Substitutions in a nanobody against a Herbidospora NTF2 family protein

The target is a nuclear transport factor 2 family protein from Herbidospora.

Target sequence: MDPLLPAIQQMIDATNRGDGDALLGAFAEDAVVNVFGRTFEGRDRIAEWNERENIGARTTVVVTGARTTGESTTVAVTVSGEGYNGPGTLTFRTHDTLIDRLDIT

Starting nanobody, numbered sequentially rather than by an antibody scheme: QVQLQESGGGLVQPGGSLRLSCAASGFTFSDYDMSWVRQAPGEGREWVSDIYAKGSLAFYADSVKGRFTIARDNVKNTLYLLMDSLKSDDTAVYYCARPPPRRGFVGEFYDHWGQGTQVTVSS

The two are predicted to dock like this:
């Protein structure tokens, strides 16, 4: 399993401890979160997603694998919380040390 | 018991318009996000559009952005899909579907589906 870049580790750790400010700080100001075609553009929209569907759903994420190719890091996870419980895939793109795109599949 | 019943499908020419409706019963409609999903002949299901429970925000697949509008009436417990500028690629069975109450990292999981309404775009 490849080591996670600091911003990716920050986003995952912030999710697990319920720290919304730390989570948003891992994202670029113009970052995008894509959840199966639903896109949340910019920190304000990402905050709404986080409060409704991630931290607000008390999501816990356990990393089960990671692979980095170029700018892209694919992280396999096990998710638990008030919503979905089971496996998931997080594909991060980073630029200038921040996450500029996250695809959840 | 949860029921979702679509109506408003039919045959239209390219460039035409349709309004689909989905009547919901057996649950507190205003507490749930709602979705439209379509399935073309011989293909898998394709997510089309979502709307938040209170109707404050809506989402669209790239293939339908600017042409389709999702709406809901939480008094009448009805979900709508207003389809404009229809193309042959829009031919499909359109399903009203209910996502679980808290999606988290959920994929396209729906705990209830309607029976579907056929939309056919043909000259």

Nothing here is measured; the structures and outcomes are all computed predictions.

Candidate 1 is L57R+F105W, in CDR2 and CDR3 respectively. The starting nanobody, our initial reference, cannot be placed reliably on the target, so Leu57 and Phe105 have no assignable contacts. The candidate should bind more avidly than the reference, according to the prediction. Arg57 forms a salt bridge with target Glu48 and lies against target Arg45 despite their like charges. Trp105 hydrogen-bonds to target Asn54 and settles among target Thr59, Val61, Val77, Val79, Leu90 and Ile104. An indole plausibly suits this greasy pocket with its polar edge, though either substitution could account for the gain. Both carry forward.

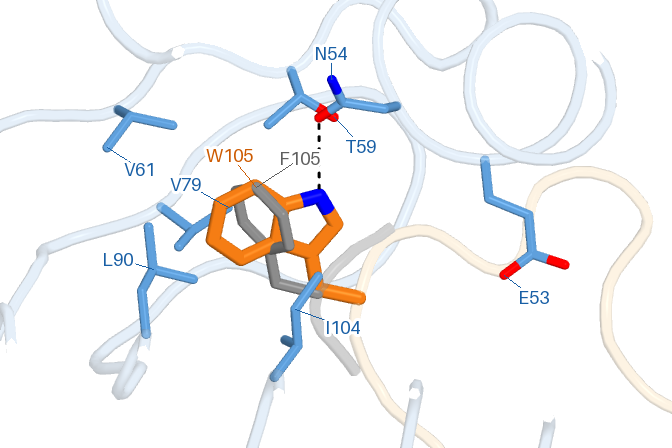
F105W, with the old side chain in gray, the new one in orange, and target residues including Asn54, Val61, Leu90 and Ile104 in blue. Throughout, dashed lines are the polar contacts of just the one model drawn; the text follows the consensus of the predictions, so the two can differ.

Candidate 2, W105L+E108G, changes that pocket tryptophan and a CDR3 glutamate with no consistent target partner. The pair neither helps nor hurts predicted binding, so the reference stays. Leu105 touches target Trp49, Thr59, Val79, Leu90 and Ile104, and its backbone hydrogen-bonds to that of target Glu53. Binder Arg103 gains contact with target Glu53 and a backbone hydrogen bond with target Tyr84, while binder Val106 reaches target Ile104. These additions may make up for the smaller side chain and the missing bond to target Asn54.

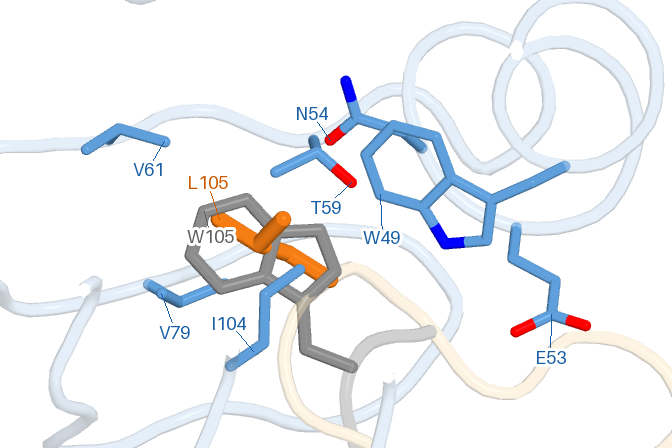
W105L among target Trp49, Glu53, Thr59, Val79 and Ile104.

Candidate 3 is K54D+E108G. Neither Lys54 in CDR2 nor Glu108 in CDR3 engages the target steadily. The substitutions are predicted to make a tighter binder, and this becomes the reference. Asp54 and Gly108 also stay clear of the target, although binder Trp105 adds a contact with target Trp49. The contacts do little to explain the gain, which may come indirectly from charge or loop shape.

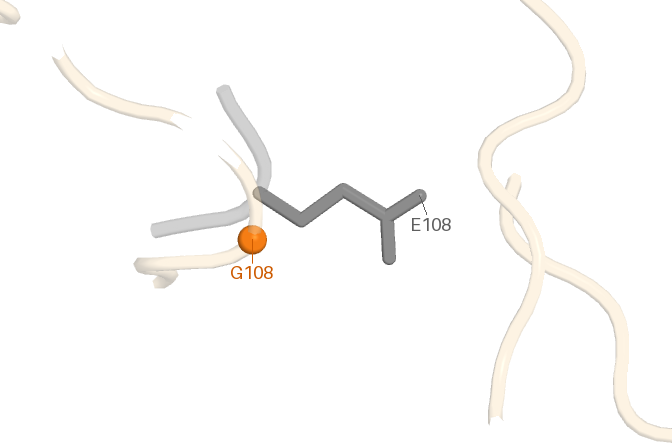
E108G, with no target residue near enough to draw.

Candidate 4, R57L+V106F, replaces the arginine lying against target Arg45 and Glu48, and the CDR3 valine resting on target Tyr84. Compared with the reference, it shows a loss of computed affinity and is dropped. Phe106 spreads across target Val79, Tyr84, Gly88 and Ile104. Leu57 still touches target Arg45, but the salt bridge is gone, and binder Tyr52 also loses its hold on target Glu48. The extra hydrophobic contact apparently cannot replace these polar interactions.

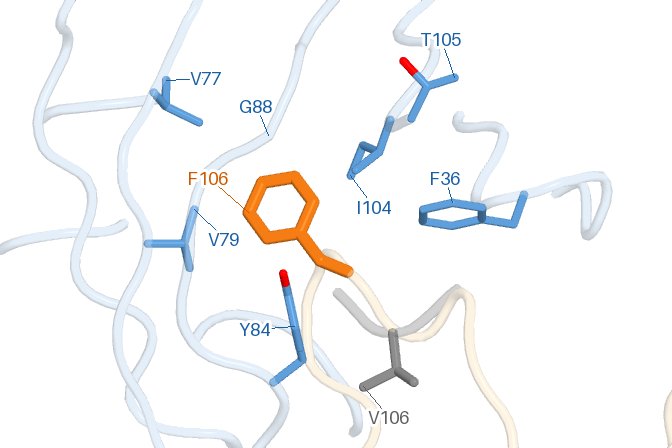
V106F near target Val79, Tyr84, Gly88 and Ile104.

Candidate 5 is F59Y+W105Y. Phe59 in CDR2 lies against target Arg38 and Phe40, while Trp105 occupies the pocket. This binder is expected to bind less avidly than the reference, which stands. Tyr59 keeps target Phe40, trades target Arg38 for Arg45, and hydrogen-bonds to target Glu48. Tyr105 keeps the bond to target Asn54 and adds target Tyr84, but misses target Val61. Packing is also lost between binder Asp50 and target Arg38, and between binder Arg57 and target Arg45. The cost could come from a hydroxyl in a largely nonpolar pocket, a disturbed CDR2, or both.

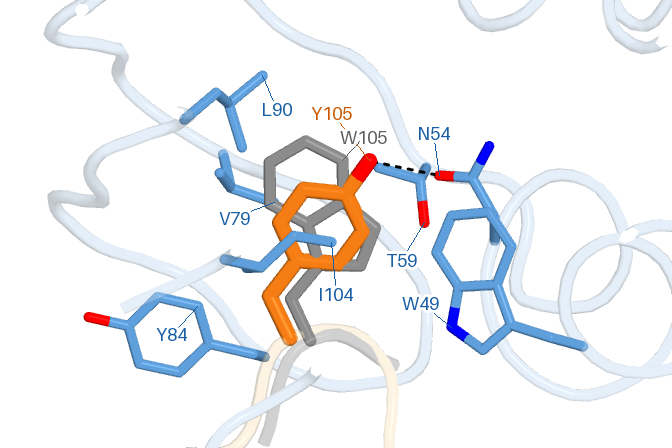
W105Y among target Trp49, Asn54, Tyr84, Leu90 and Ile104.

Candidate 6, Y52A+W105Y, combines the same pocket substitution with removal of the CDR2 ring that lies on target Glu48 and Arg52 and hydrogen-bonds to that glutamate. The pair badly hurts predicted binding and is not kept. No reliable binding mode emerges. Since Tyr105 still allows one in candidate 5, losing Tyr52 is the likelier cause, though it is not tested alone.

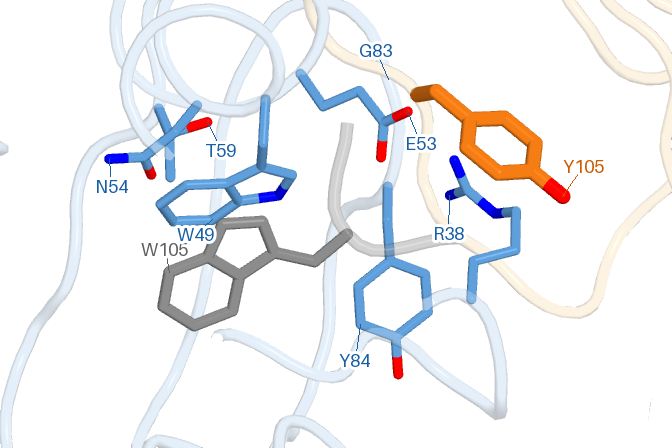
W105Y overlaid on the reference pose, with target Trp49, Glu53, Asn54 and Tyr84.

Candidate 7 is Y52L+R103W. Tyr52 contacts target Glu48 and Arg52, and Arg103 in CDR3 sits near the like-charged target Arg38. The modelled result is a far looser binder with no dependable placement, so the reference holds. Leucine is hydrophobic but offers neither tyrosine's flat ring nor its hydroxyl, and the bulk of Trp103 may add to the trouble.

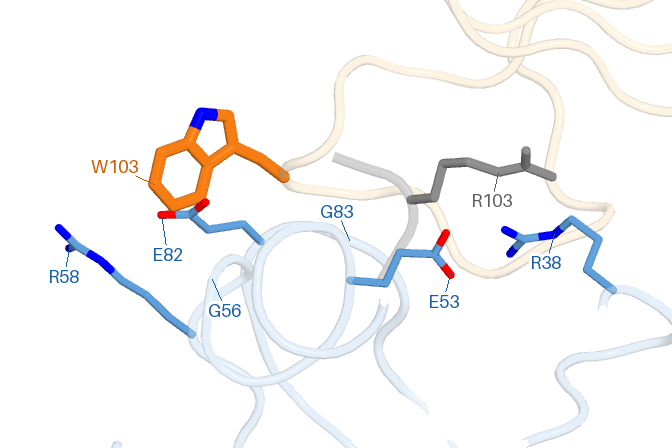
R103W overlaid on the reference pose, near target Arg38, Glu53 and Glu82.

Candidate 8, P101K+V106Q, stays within CDR3, where Pro101 has no lasting target contact and Val106 touches target Tyr84. Relative to the reference, it shows a gain in predicted affinity, and both substitutions carry forward. Lys101 finds no steady partner, and Gln106 rests on the same tyrosine, so the contacts leave the gain unexplained. Removing proline might relax the loop, or glutamine might better suit a partly exposed position.

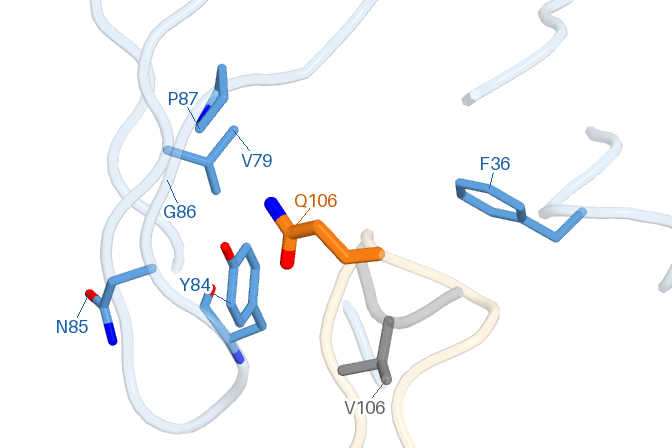
V106Q beside target Phe36, Val79 and Tyr84.

Candidate 9 is Y52W+R103D. Tyr52 still engages target Glu48 and Arg52, and in the new reference Arg103 touches target Glu53 while remaining near target Arg38. This binder is expected to bind far less avidly and is set aside. It has no convincing docked position to inspect. Tryptophan may not reproduce tyrosine's hydrogen-bond geometry, and Asp103 could be repelled by target Glu53.

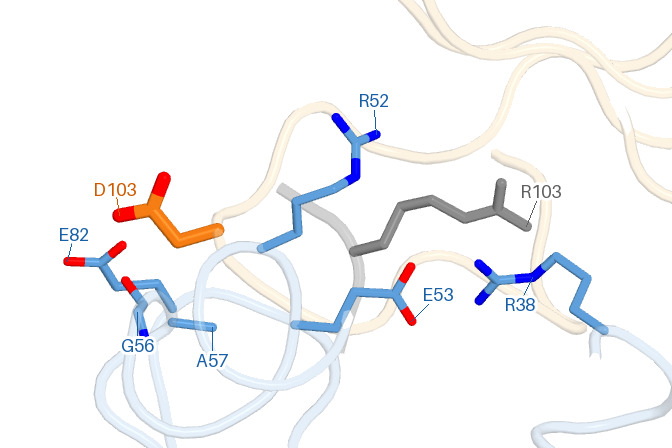
R103D overlaid on the reference pose, near target Arg38, Arg52, Glu53 and Glu82.

Candidate 10, G104E+G107Y, adds side chains to two CDR3 glycines. Gly104 just brushes target Glu53, Gly83 and Tyr84, and Gly107 grazes target Phe36. The pair severely hurts computed binding, leaving no trustworthy complex, and is discarded. These glycines may provide the clearance or backbone angles that let binder Trp105 reach its pocket. Glu104 would also bring a negative charge near target Glu53.

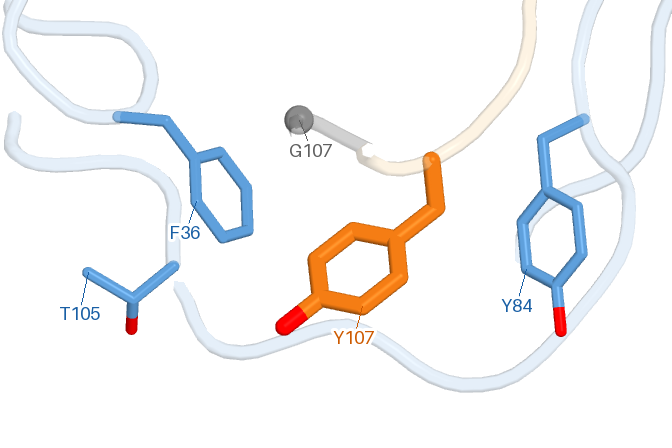
G107Y overlaid on the reference pose, with target Phe36, Tyr84 and Thr105.

Candidate 11 is R102T+R103P. In CDR3, Arg102 forms a salt bridge with target Glu82, hydrogen-bonds to the backbone of target Arg52 and lies on target Ala57, while Arg103 touches target Glu53. The prediction is a much looser binder, so the reference is unchanged. Thr102 still meets target Ala57 and Glu82 but makes neither polar interaction, and Pro103 only skims target Glu53 and Tyr84. Losing arginine's reach and charge probably matters, and proline may also constrain the loop.

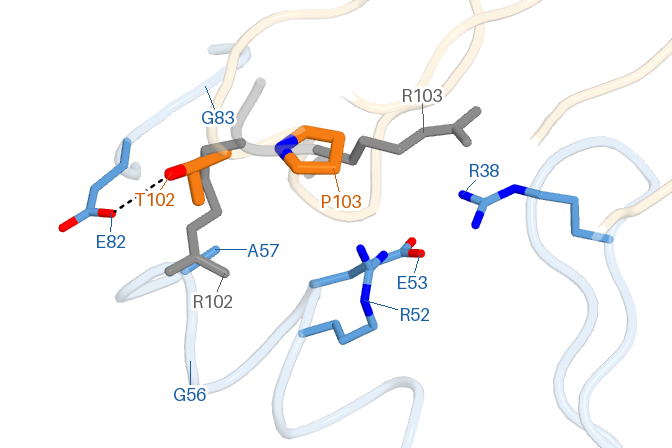
R102T+R103P near target Arg52, Glu53, Ala57 and Glu82.

Candidate 12, D50Q+Q106Y, changes the CDR2 aspartate salt-bridged to target Arg38 and the glutamine on target Tyr84. It shows a loss of predicted affinity against the reference and is not retained. Gln50 holds target Arg38 through packing and a hydrogen bond, and Tyr106 stays on target Tyr84. Binder Arg103 gains a backbone bond with that tyrosine but leaves target Glu53, and binder Arg102 leaves target Ala57. Giving up the charge pair is a plausible cost, as is the shift in CDR3.

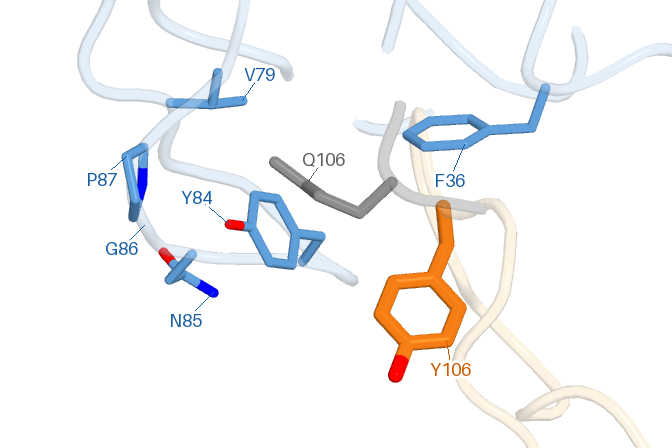
Q106Y beside target Phe36, Val79 and Tyr84.

Candidate 13 is D54K+W105M. Asp54 has no regular target partner, whereas Trp105 fills the pocket and bonds to target Asn54. The candidate should, by prediction, bind far less avidly than the reference, and it is dropped with no reliable placement. Methionine lacks the indole's rigidity and hydrogen-bond donor. However, Leu105 and Lys54 are tolerated together in candidate 2, so the explanation may lie in methionine's particular shape or in this combination of residues.

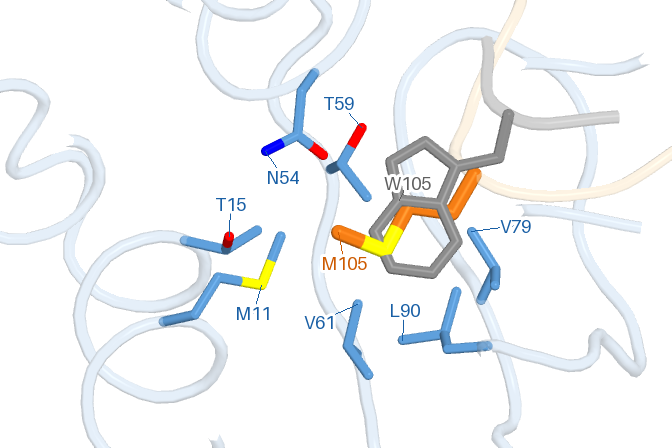
W105M among target Asn54, Thr59, Val61, Val79 and Leu90.

Candidate 14, R103S+Q106L, replaces the residues resting on target Glu53 and Tyr84, respectively. The pair greatly hurts modelled binding, and the reference stays. Ser103 makes only glancing contact with target Gly83 and Tyr84. Leu106 now lies against target Arg38, with backbone hydrogen bonds to target Arg38 and Glu53. Binder Tyr52 loses its bond to target Glu48, and binder Arg102 loses target Ala57. These changed partners suggest that the binder has shifted into a less favorable arrangement.

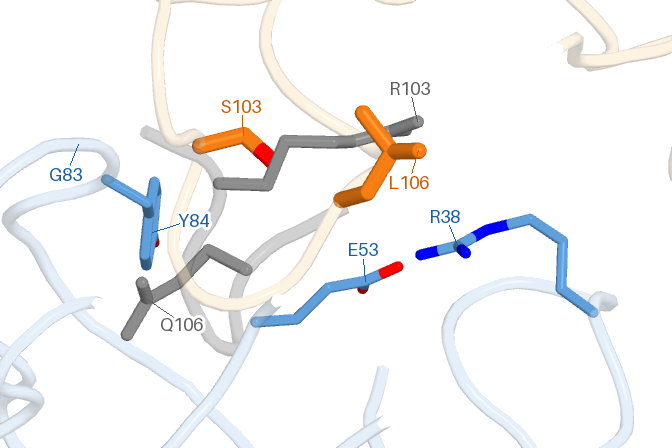
R103S+Q106L, with the reference binder overlaid on the new pose, near target Arg38, Glu53, Gly83 and Tyr84.

Candidate 15 is R57N+Q106Y. Arg57 pairs with target Glu48, lies along target Arg45 and hydrogen-bonds to the backbone of target Thr39, while Gln106 touches target Tyr84. The substitutions are predicted to make a far looser binder and are not kept. Asn57 scarcely reaches target Arg45 and Glu48, Tyr106 contacts target Phe36 and Tyr84, and binder Arg102 loses target Ala57. As in candidate 4, the missing salt bridge is a reasonable suspect, but both candidates also put an aromatic ring at position 106.

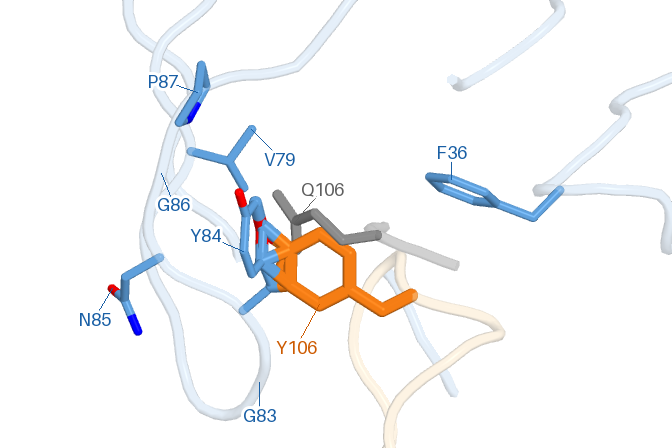
Q106Y near target Phe36, Gly83 and Tyr84.

Candidate 16, R103W+F109V, changes the arginine beside target Glu53 and Arg38, and a CDR3 phenylalanine with no persistent target contact. Compared with the reference, it shows a large loss of computed affinity and is set aside. Trp103 lies against both target residues, and Val109 stays off the target. The contacts do not explain such a drop. Arginine's charge may be useful near target Glu53, or Phe109 may support the loop from within.

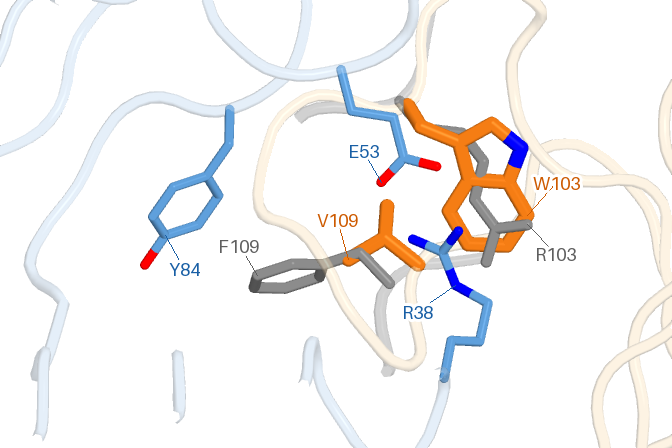
R103W+F109V, with target Arg38, Glu53 and Tyr84.

Candidate 17 is R102K+G104E. Arg102 engages target Arg52, Ala57 and Glu82, and Gly104 lightly touches target Glu53, Gly83 and Tyr84. This binder is expected to bind far less avidly than the reference, and no credible binding mode remains. Lysine keeps the charge but not arginine's hydrogen-bonding geometry. G104E also appears in candidate 10, which likewise cannot be placed, hinting that glutamate fits poorly here, though neither candidate isolates it.

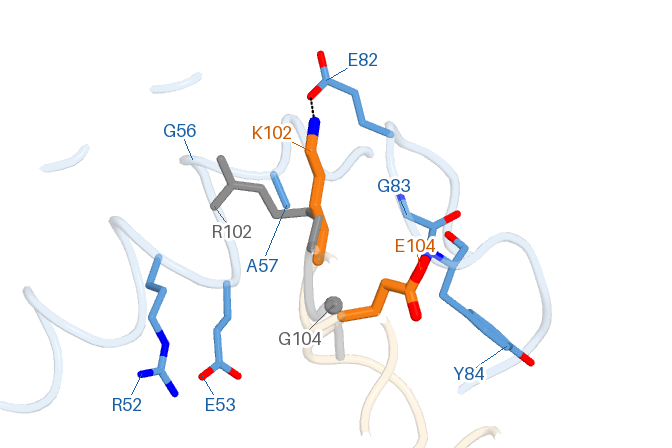
R102K+G104E near target Arg52, Glu53, Glu82 and Tyr84.

The best design overall is candidate 8, carrying K54D+L57R+P101K+F105W+V106Q+E108G. Its predicted binding is far better than that of the starting nanobody, and its interface is modelled with moderate confidence.

Final sequence: QVQLQESGGGLVQPGGSLRLSCAASGFTFSDYDMSWVRQAPGEGREWVSDIYADGSRAFYADSVKGRFTIARDNVKNTLYLLMDSLKSDDTAVYYCARPPKRRGWQGGFYDHWGQGTQVTVSS

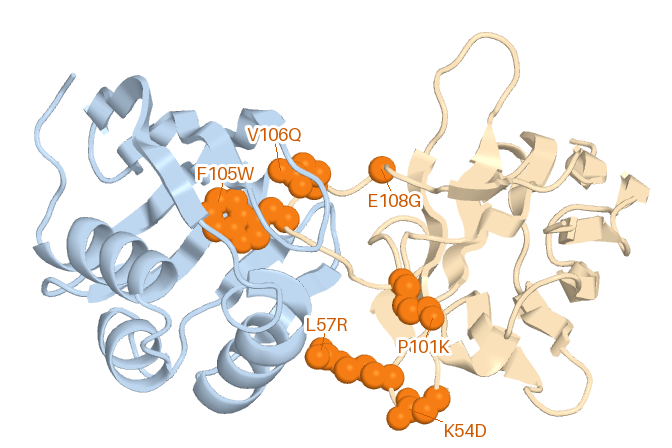
The whole final complex, with the target in pale blue, the binder in pale orange, and side chains that differ from the start as orange spheres.

For this target, the predictions favor a hydrophobic anchor supported by specific polar contacts. Binder Trp105 supplies the anchor, sitting among target Thr59, Val61, Val79, Leu90 and Ile104 and hydrogen-bonding to target Asn54. Leucine does about as well in one pairing, while the candidates with tyrosine or methionine fall behind. Around it, the favored binder has complementary charges: Asp33 for target Arg52, Asp50 for target Arg38, Arg57 for target Glu48, and Arg102 for target Glu82. Binder Tyr52 adds a ring and a hydroxyl at target Glu48, while binder Phe59 and framework Trp47 provide aromatic packing around target Arg38.

Within CDR3, the predictions favor keeping Arg103, glycines at 104 and 107, and Gln106 against target Tyr84. Binder Asp54, Lys101 and Gly108 accompany predicted gains without steady contacts of their own. The changes to avoid appear to be replacing Tyr52, removing salt bridges, crowding the glycines, and putting larger hydrophobic residues at 106, where extra contacts do not come with better predicted binding. Because every candidate changes two residues at once, each of these single-position preferences remains an inference.